User: The target is a MarR family transcriptional regulator, with this sequence: MTNERLRLFQAVRLKGRAKADDLAAAAGLSGDAAAPILRDLQAAGHIEEARERLKLTPVGRIALEAELAEERDTVDRAALVAAYHEFDDHNNVLKALMTRWQLKDESTPNDHTDATYDGAVIDDLGVLDVAFAPLLQRFVDLAPRLGHYPAKFARALQLIREGDHSWFARPLADSYHTVWFELHEELIGLAGLTRADEAAAGRAL

The starting nanobody is: QLQLVESGGGLVQAGGSMRLSCAASRNIFLDGIGWHRQAPGKQRELVAKILFSATTYADSVKGRFTISRDNTKNTVYLQMNSLKVEDTAVYYCAASKVNKEPEYWGQGTQVTVSS

Structure prediction before any mutation:
Amino acid sequence: MTNERLRLFQAVRLKGRAKADDLAAAAGLSGDAAAPILRDLQAAGHIEEARERLKLTPVGRIALEAELAEERDTVDRAALVAAYHEFDDHNNVLKALMTRWQLKDESTPNDHTDATYDGAVIDDLGVLDVAFAPLLQRFVDLAPRLGHYPAKFARALQLIREGDHSWFARPLADSYHTVWFELHEELIGLAGLTRADEAAAGRAL
Amino acid sequence: QLQLVESGGGLVQAGGSMRLSCAASRNIFLDGIGWHRQAPGKQRELVAKILFSATTYADSVKGRFTISRDNTKNTVYLQMNSLKVEDTAVYYCAASKVNKEPEYWGQGTQVTVSS
């Protein structure tokens, strides 16, 4: 409810450049709910349009970082960091599933013609999704702005199970892997870390 | 804080079959679970491991052994078919985090294959 503006502002950063409807969907908003917020962000000089896509301005990036810092100050930092360390085990499993999705062995690309193989990887993603749900809820409890993530994971998994397996990892869409990557970015930011720091410690994708 | 208990070992004639069980004290959804064995005078070796549905087998047991899991019982199984005298060993269940060395070990169960 009160988090809708910051979800949408952050969605512009996470997507880099995106159409208004895609930003609304990414933030868990209808187009009608998103439109006045996007107009206000544009009027404030925080986002700009080029070729029907919206992106952050340099001023908007600074303003967003300040708002995210304010949010970080409202979060129980110790509880967030503890939950983030627990997330590492889930993330390592997700990375292993991504490797199996992309490669059938050390060097053989998965061409996705083996339905039994792909089905097993998809079933394992479902097991991970169930195992992750309590931790995801803890993140939402700690930072209510993240409240749209559970539905985004559920939608991606539903589309996979309905037969569109591209929603496993399809780039530039809210596939399961894309939503996971974006959540990981959110958690790093809330913990006061950077992805560069996490990569140096061996925890980033 | 994970306890692993093996069961199902014993004496079997060559060519026979046996099923080992590894019961875990908590859910093991995110853990890699493996069976290792140690024959007299030899080093402990990996036999099979499972993470979710992904399985890996030692060359010496491929086609004869099958690792599986029942998540509702927090239990991992090793089905051993076409047993050979050289399969005689103490079999250990072990748990590890992804891409890590085993951290938790069971007490072991003896498997003896007689000719």

Where does it sit?

Model: On a helical surface, where the target's nonpolar V93, V127 and L128 lie among polar D89, H90, N92, R100 and D124. All structures and outcomes here are computed by a prediction model, and none is measured. Numbering is sequential along each chain, without an antibody scheme.

User: What does V98->I do in the binder's CDR3?

Model: V98 rests against target N92 and V93. The mutant is predicted to bind worse, so the start remains the incumbent, the best design so far. The model cannot place the mutant reliably; perhaps the extra carbon lacks room.

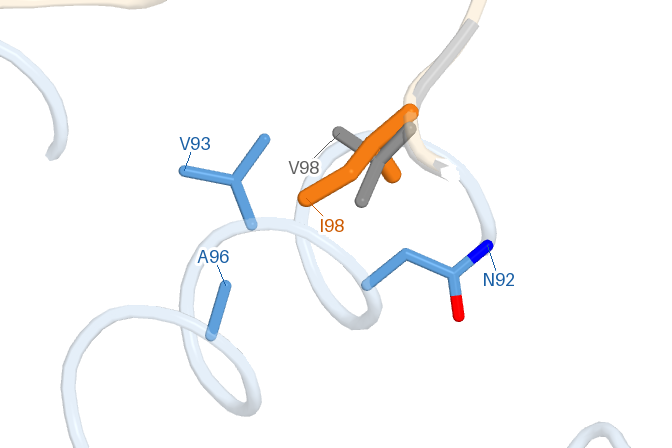
V98->I near target N92, V93 and A96, with the old side chain gray, the new one orange and target residues blue. In every panel, a dashed line is a polar contact in that particular model; the description keeps to bonds found in a majority of the models.

User: And S53->V, in CDR2?

Model: S53 hydrogen-bonds to target R100 and D124, and its backbone also bonds to D124. Computed binding goes down. No dependable pose emerges, plausibly because valine lacks serine's hydroxyl.

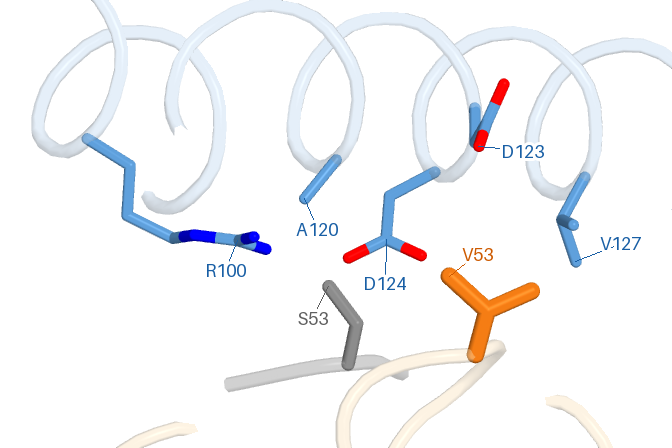
S53->V beside target R100 and D124.

User: What about its neighbor, F52->L?

Model: F52 lies against target V93, D124, V127 and L128. This mutant is predicted to bind far better and becomes the incumbent. L52 meets target L97, D124 and V127, while binder L30 gains target L128 and A131. The smaller side chain may let CDR1 settle closer.

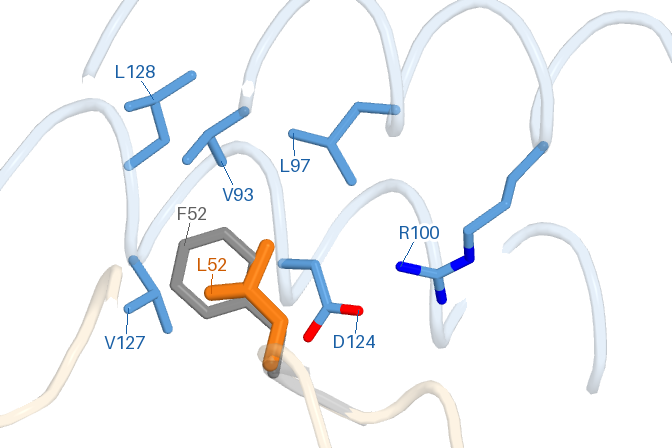
F52->L among target V93, L97, D124, V127 and L128.

User: How does K100->E in CDR3 fare?

Model: Binder K100 only grazes target D88 and D89. By the model, the mutant is less likely to bind. E100 makes no lasting contact, and those aspartates probably repel its negative charge.

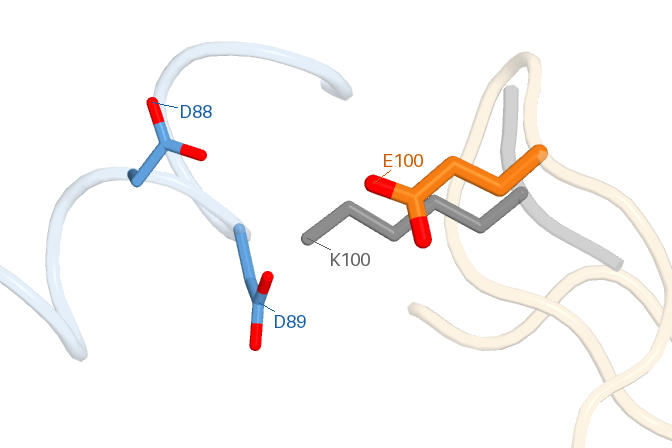
K100->E near target D88 and D89.

User: What happens with L30->Y in CDR1?

Model: L30 nestles against target H90, V93, L128 and A131. Computed binding goes down sharply. Tyrosine keeps those partners, adds target D89 and hydrogen-bonds to H90, but binder V98 loses target V93. The ring may gain its contacts by displacing another loop.

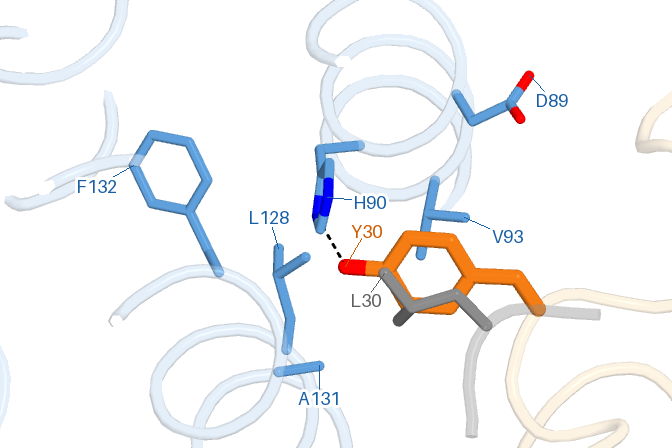
L30->Y among target D89, H90, V93, L128 and A131.

User: And G32->T, also in CDR1?

Model: G32 has no stable contact with the target. The mutant is predicted to bind better, so T32 joins the incumbent. Threonine has none either, leaving the gain unexplained by contacts. It might stiffen the loop, since glycine is unusually flexible.

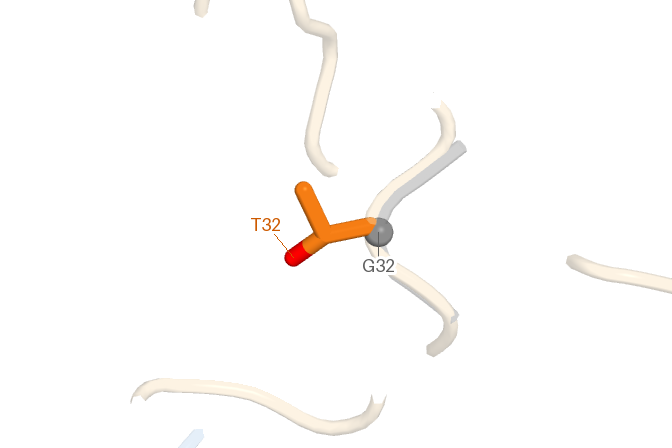
G32->T, with no target residue close enough to draw.

User: What about S53->Y/K97->N/V98->W together?

Model: S53 bonds to target R100 and D124; in CDR3, K97 touches target D89, and V98 meets target N92 and V93. The model finds this mutant far less likely to bind and cannot settle on a pose. Bulky rings and a lost charge could each hurt, but their effects cannot be separated.

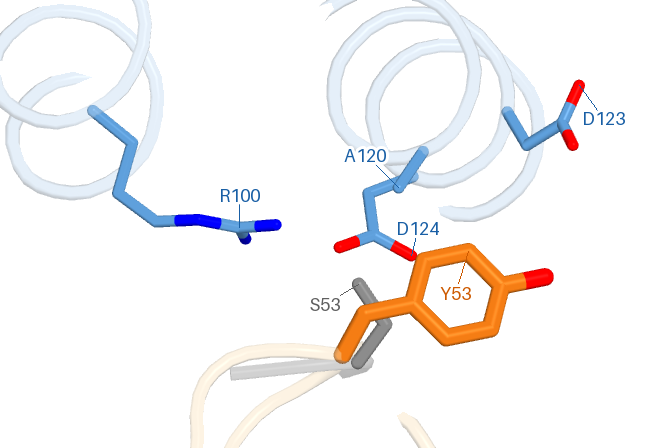
S53->Y, laid onto the earlier design's pose, near target R100 and D124.

User: And S53->E alone?

Model: Serine links target R100 and D124 through hydrogen bonds. Predicted binding is far worse, and the binder's placement becomes uncertain. Glutamate could pair with arginine in principle, but here it is probably too long and too near the negative D124.

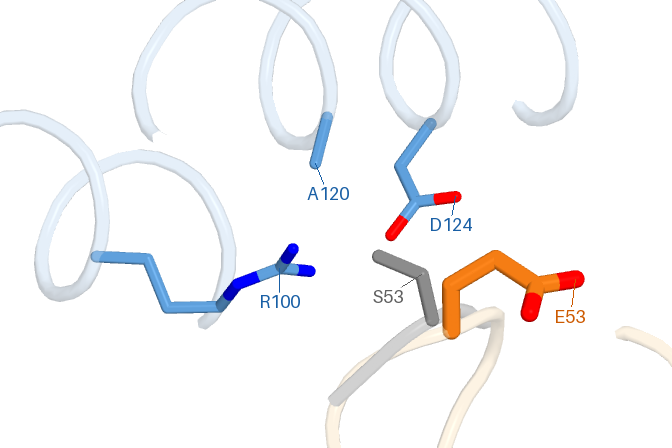
S53->E beside target R100, A120 and D124.

User: What does A54->I do in CDR2?

Model: A54 leans on target R100. Computed binding goes down steeply. Isoleucine still touches R100, so the contacts don't explain the drop; its particular shape may fit awkwardly.

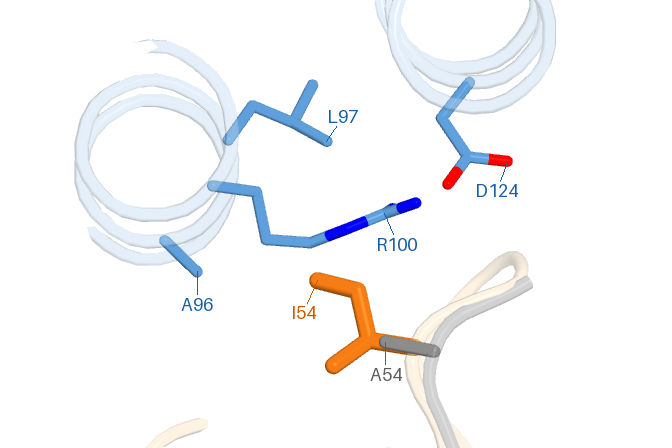
A54->I near target A96, L97, R100 and D124.

User: And A54->K?

Model: Starting from the same alanine against target R100, computed binding stays about level, and the incumbent keeps A54. Lysine retains that contact, which suggests size alone isn't isoleucine's problem.

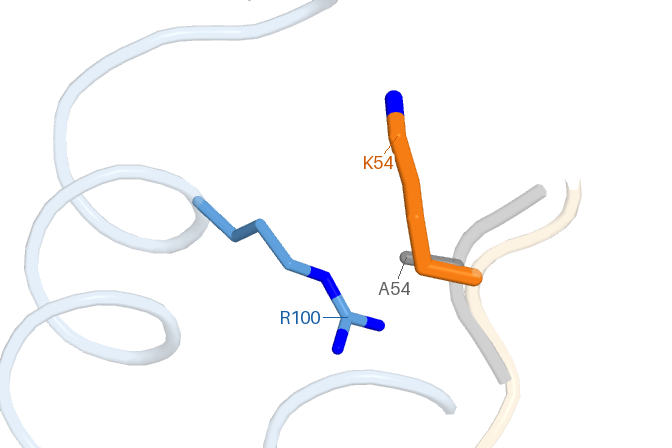
A54->K beside target R100.

User: How about F29->V/L51->F/A54->V?

Model: In CDR1, F29 contacts target V127. In CDR2, L51 brushes target A96 and R100, and A54 meets R100. This mutant is more likely to bind, by the model, and all three edits enter the incumbent. V29 only skims V127, F51 sits against target V93 and A96, and V54 keeps R100. Binder K100 loses a salt bridge to target D89. Added nonpolar packing may help, but no single edit can take the credit.

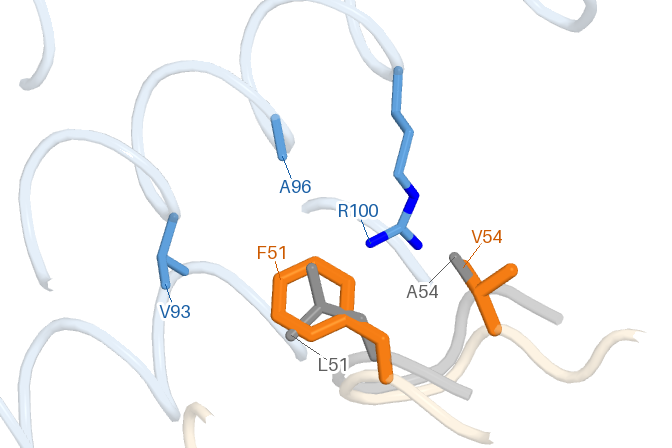
L51->F/A54->V near target V93, A96 and R100.

User: What does V54->K do now?

Model: V54 rests on target R100. The mutant is predicted to bind about as well, so valine stays. Lysine keeps R100 and adds a salt bridge to target E106, which may be worth little if exposed to water.

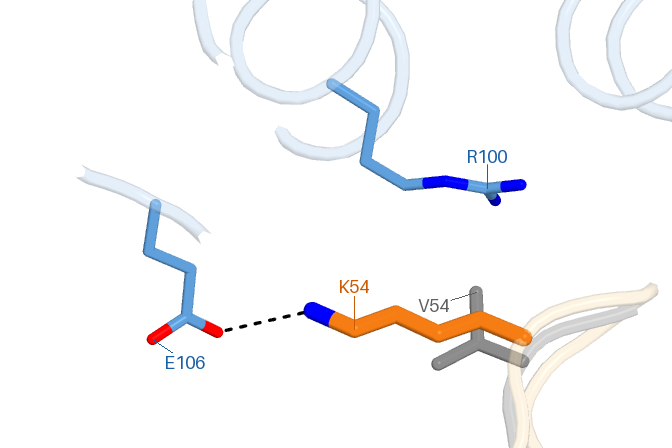
V54->K with target R100 and E106.

User: And L30->Y on this incumbent?

Model: L30 still touches target H90, V93, L128 and A131. Computed binding goes down. Tyrosine again adds target D89 and a hydrogen bond to H90, but drops L128. Binder L52 loses target V127, and binder V98 loses target V93, suggesting the ring disturbs the surrounding packing.

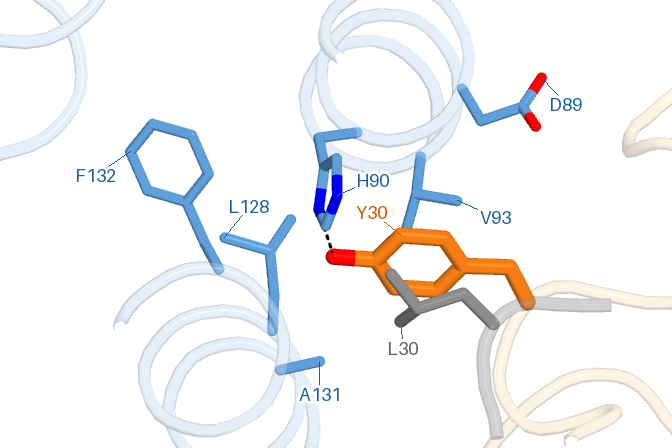
L30->Y among target D89, H90, V93, L128 and A131.

User: What about F51->R?

Model: F51 covers target V93 and A96. The mutant is predicted to bind much worse. Arginine keeps only a faint touch on A96, and its charge probably suits this nonpolar patch poorly.

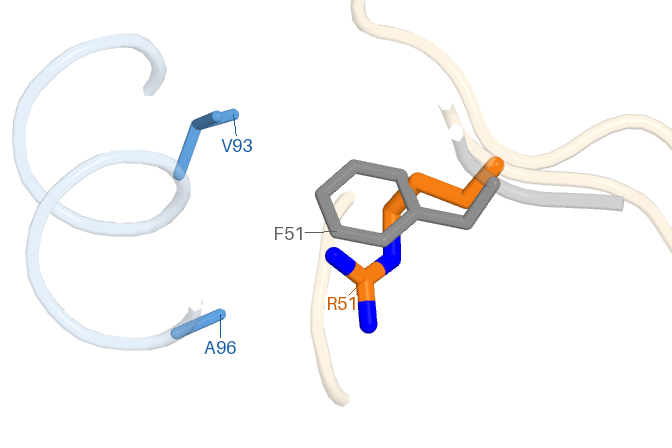
F51->R beside target V93 and A96.

User: How does V98->D fare?

Model: V98 adjoins target N92 and V93. Binding becomes less likely, by the model. Aspartate stays against N92 and hydrogen-bonds to it but loses V93, apparently a poor trade.

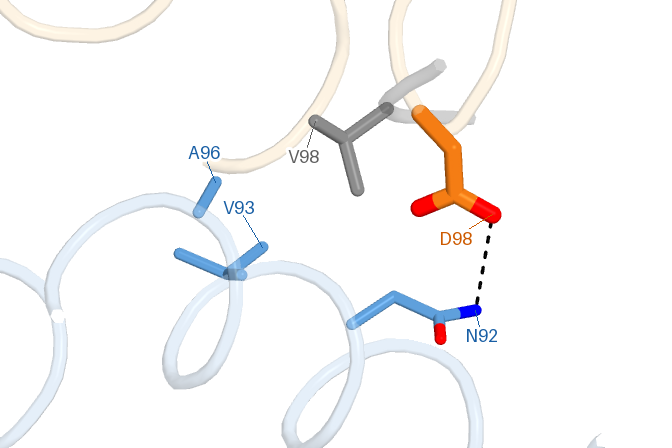
V98->D near target N92, V93 and A96.

User: And T32->V/F51->L/P102->A?

Model: F51 contacts target V93 and A96, while T32 and CDR3's P102 have no regular partner on the target. Computed binding is essentially unchanged, and the incumbent stands. None of the new residues holds a target contact. Binder K100 gains salt bridges to target D88 and D89, while binder K97 loses its bridge to D89. These shifts may offset each other, but phenylalanine at 51 doesn't appear essential.

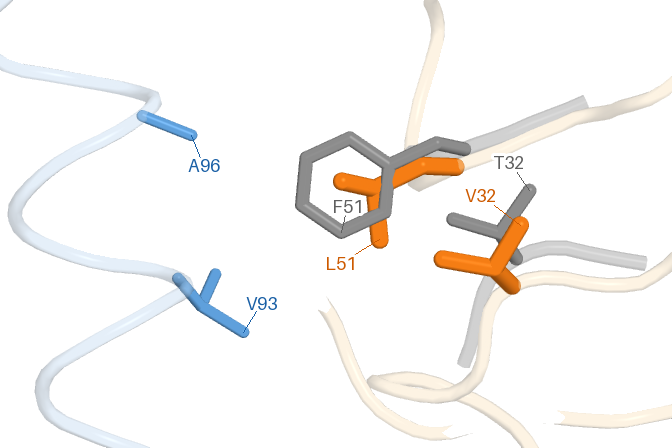
F51->L/T32->V with target V93 and A96.

User: Which design comes out best overall?

Model: The one carrying F29->V/G32->T/L51->F/F52->L/A54->V. It is predicted to bind far better than the start, with a confidently modelled interface. Its sequence is: QLQLVESGGGLVQAGGSMRLSCAASRNIVLDTIGWHRQAPGKQRELVAKIFLSVTTYADSVKGRFTISRDNTKNTVYLQMNSLKVEDTAVYYCAASKVNKEPEYWGQGTQVTVSS

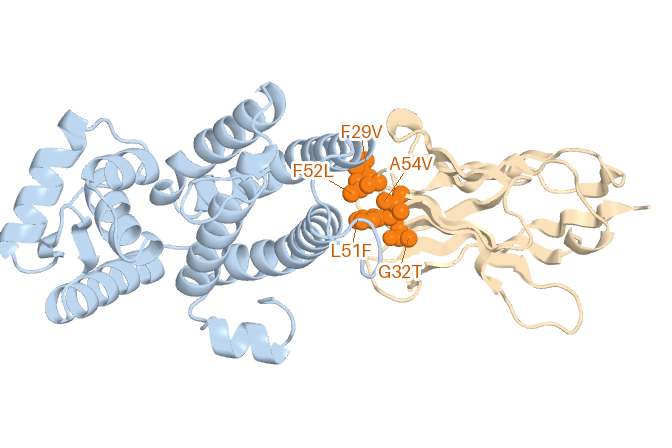
The whole final complex, target pale blue and binder pale orange, with side chains that differ from the start as orange spheres.

User: What does this target want from a binder?

Model: The predictions favor compact nonpolar side chains around a small polar anchor. That anchor is binder S53, hydrogen-bonded to target R100 and D124. Binder L52 lies against target D124 and V127 and gives the clearest single gain. Binder L30 covers target H90, V93, L128 and A131, while binder V98 meets target N92 and V93.

Elsewhere on the binder, they favor a nonpolar residue at 51, threonine over glycine at 32, and lysines at 97 and 100 near the target's aspartates, though K97 is never changed alone. Position 54 accommodates alanine, valine or lysine.

They disfavor tyrosine at 30, arginine at 51, valine or glutamate at 53, isoleucine at 54, isoleucine or aspartate at 98, and glutamate at 100. Above all, they favor preserving nonpolar packing on target V93 over adding a hydrogen bond at its expense.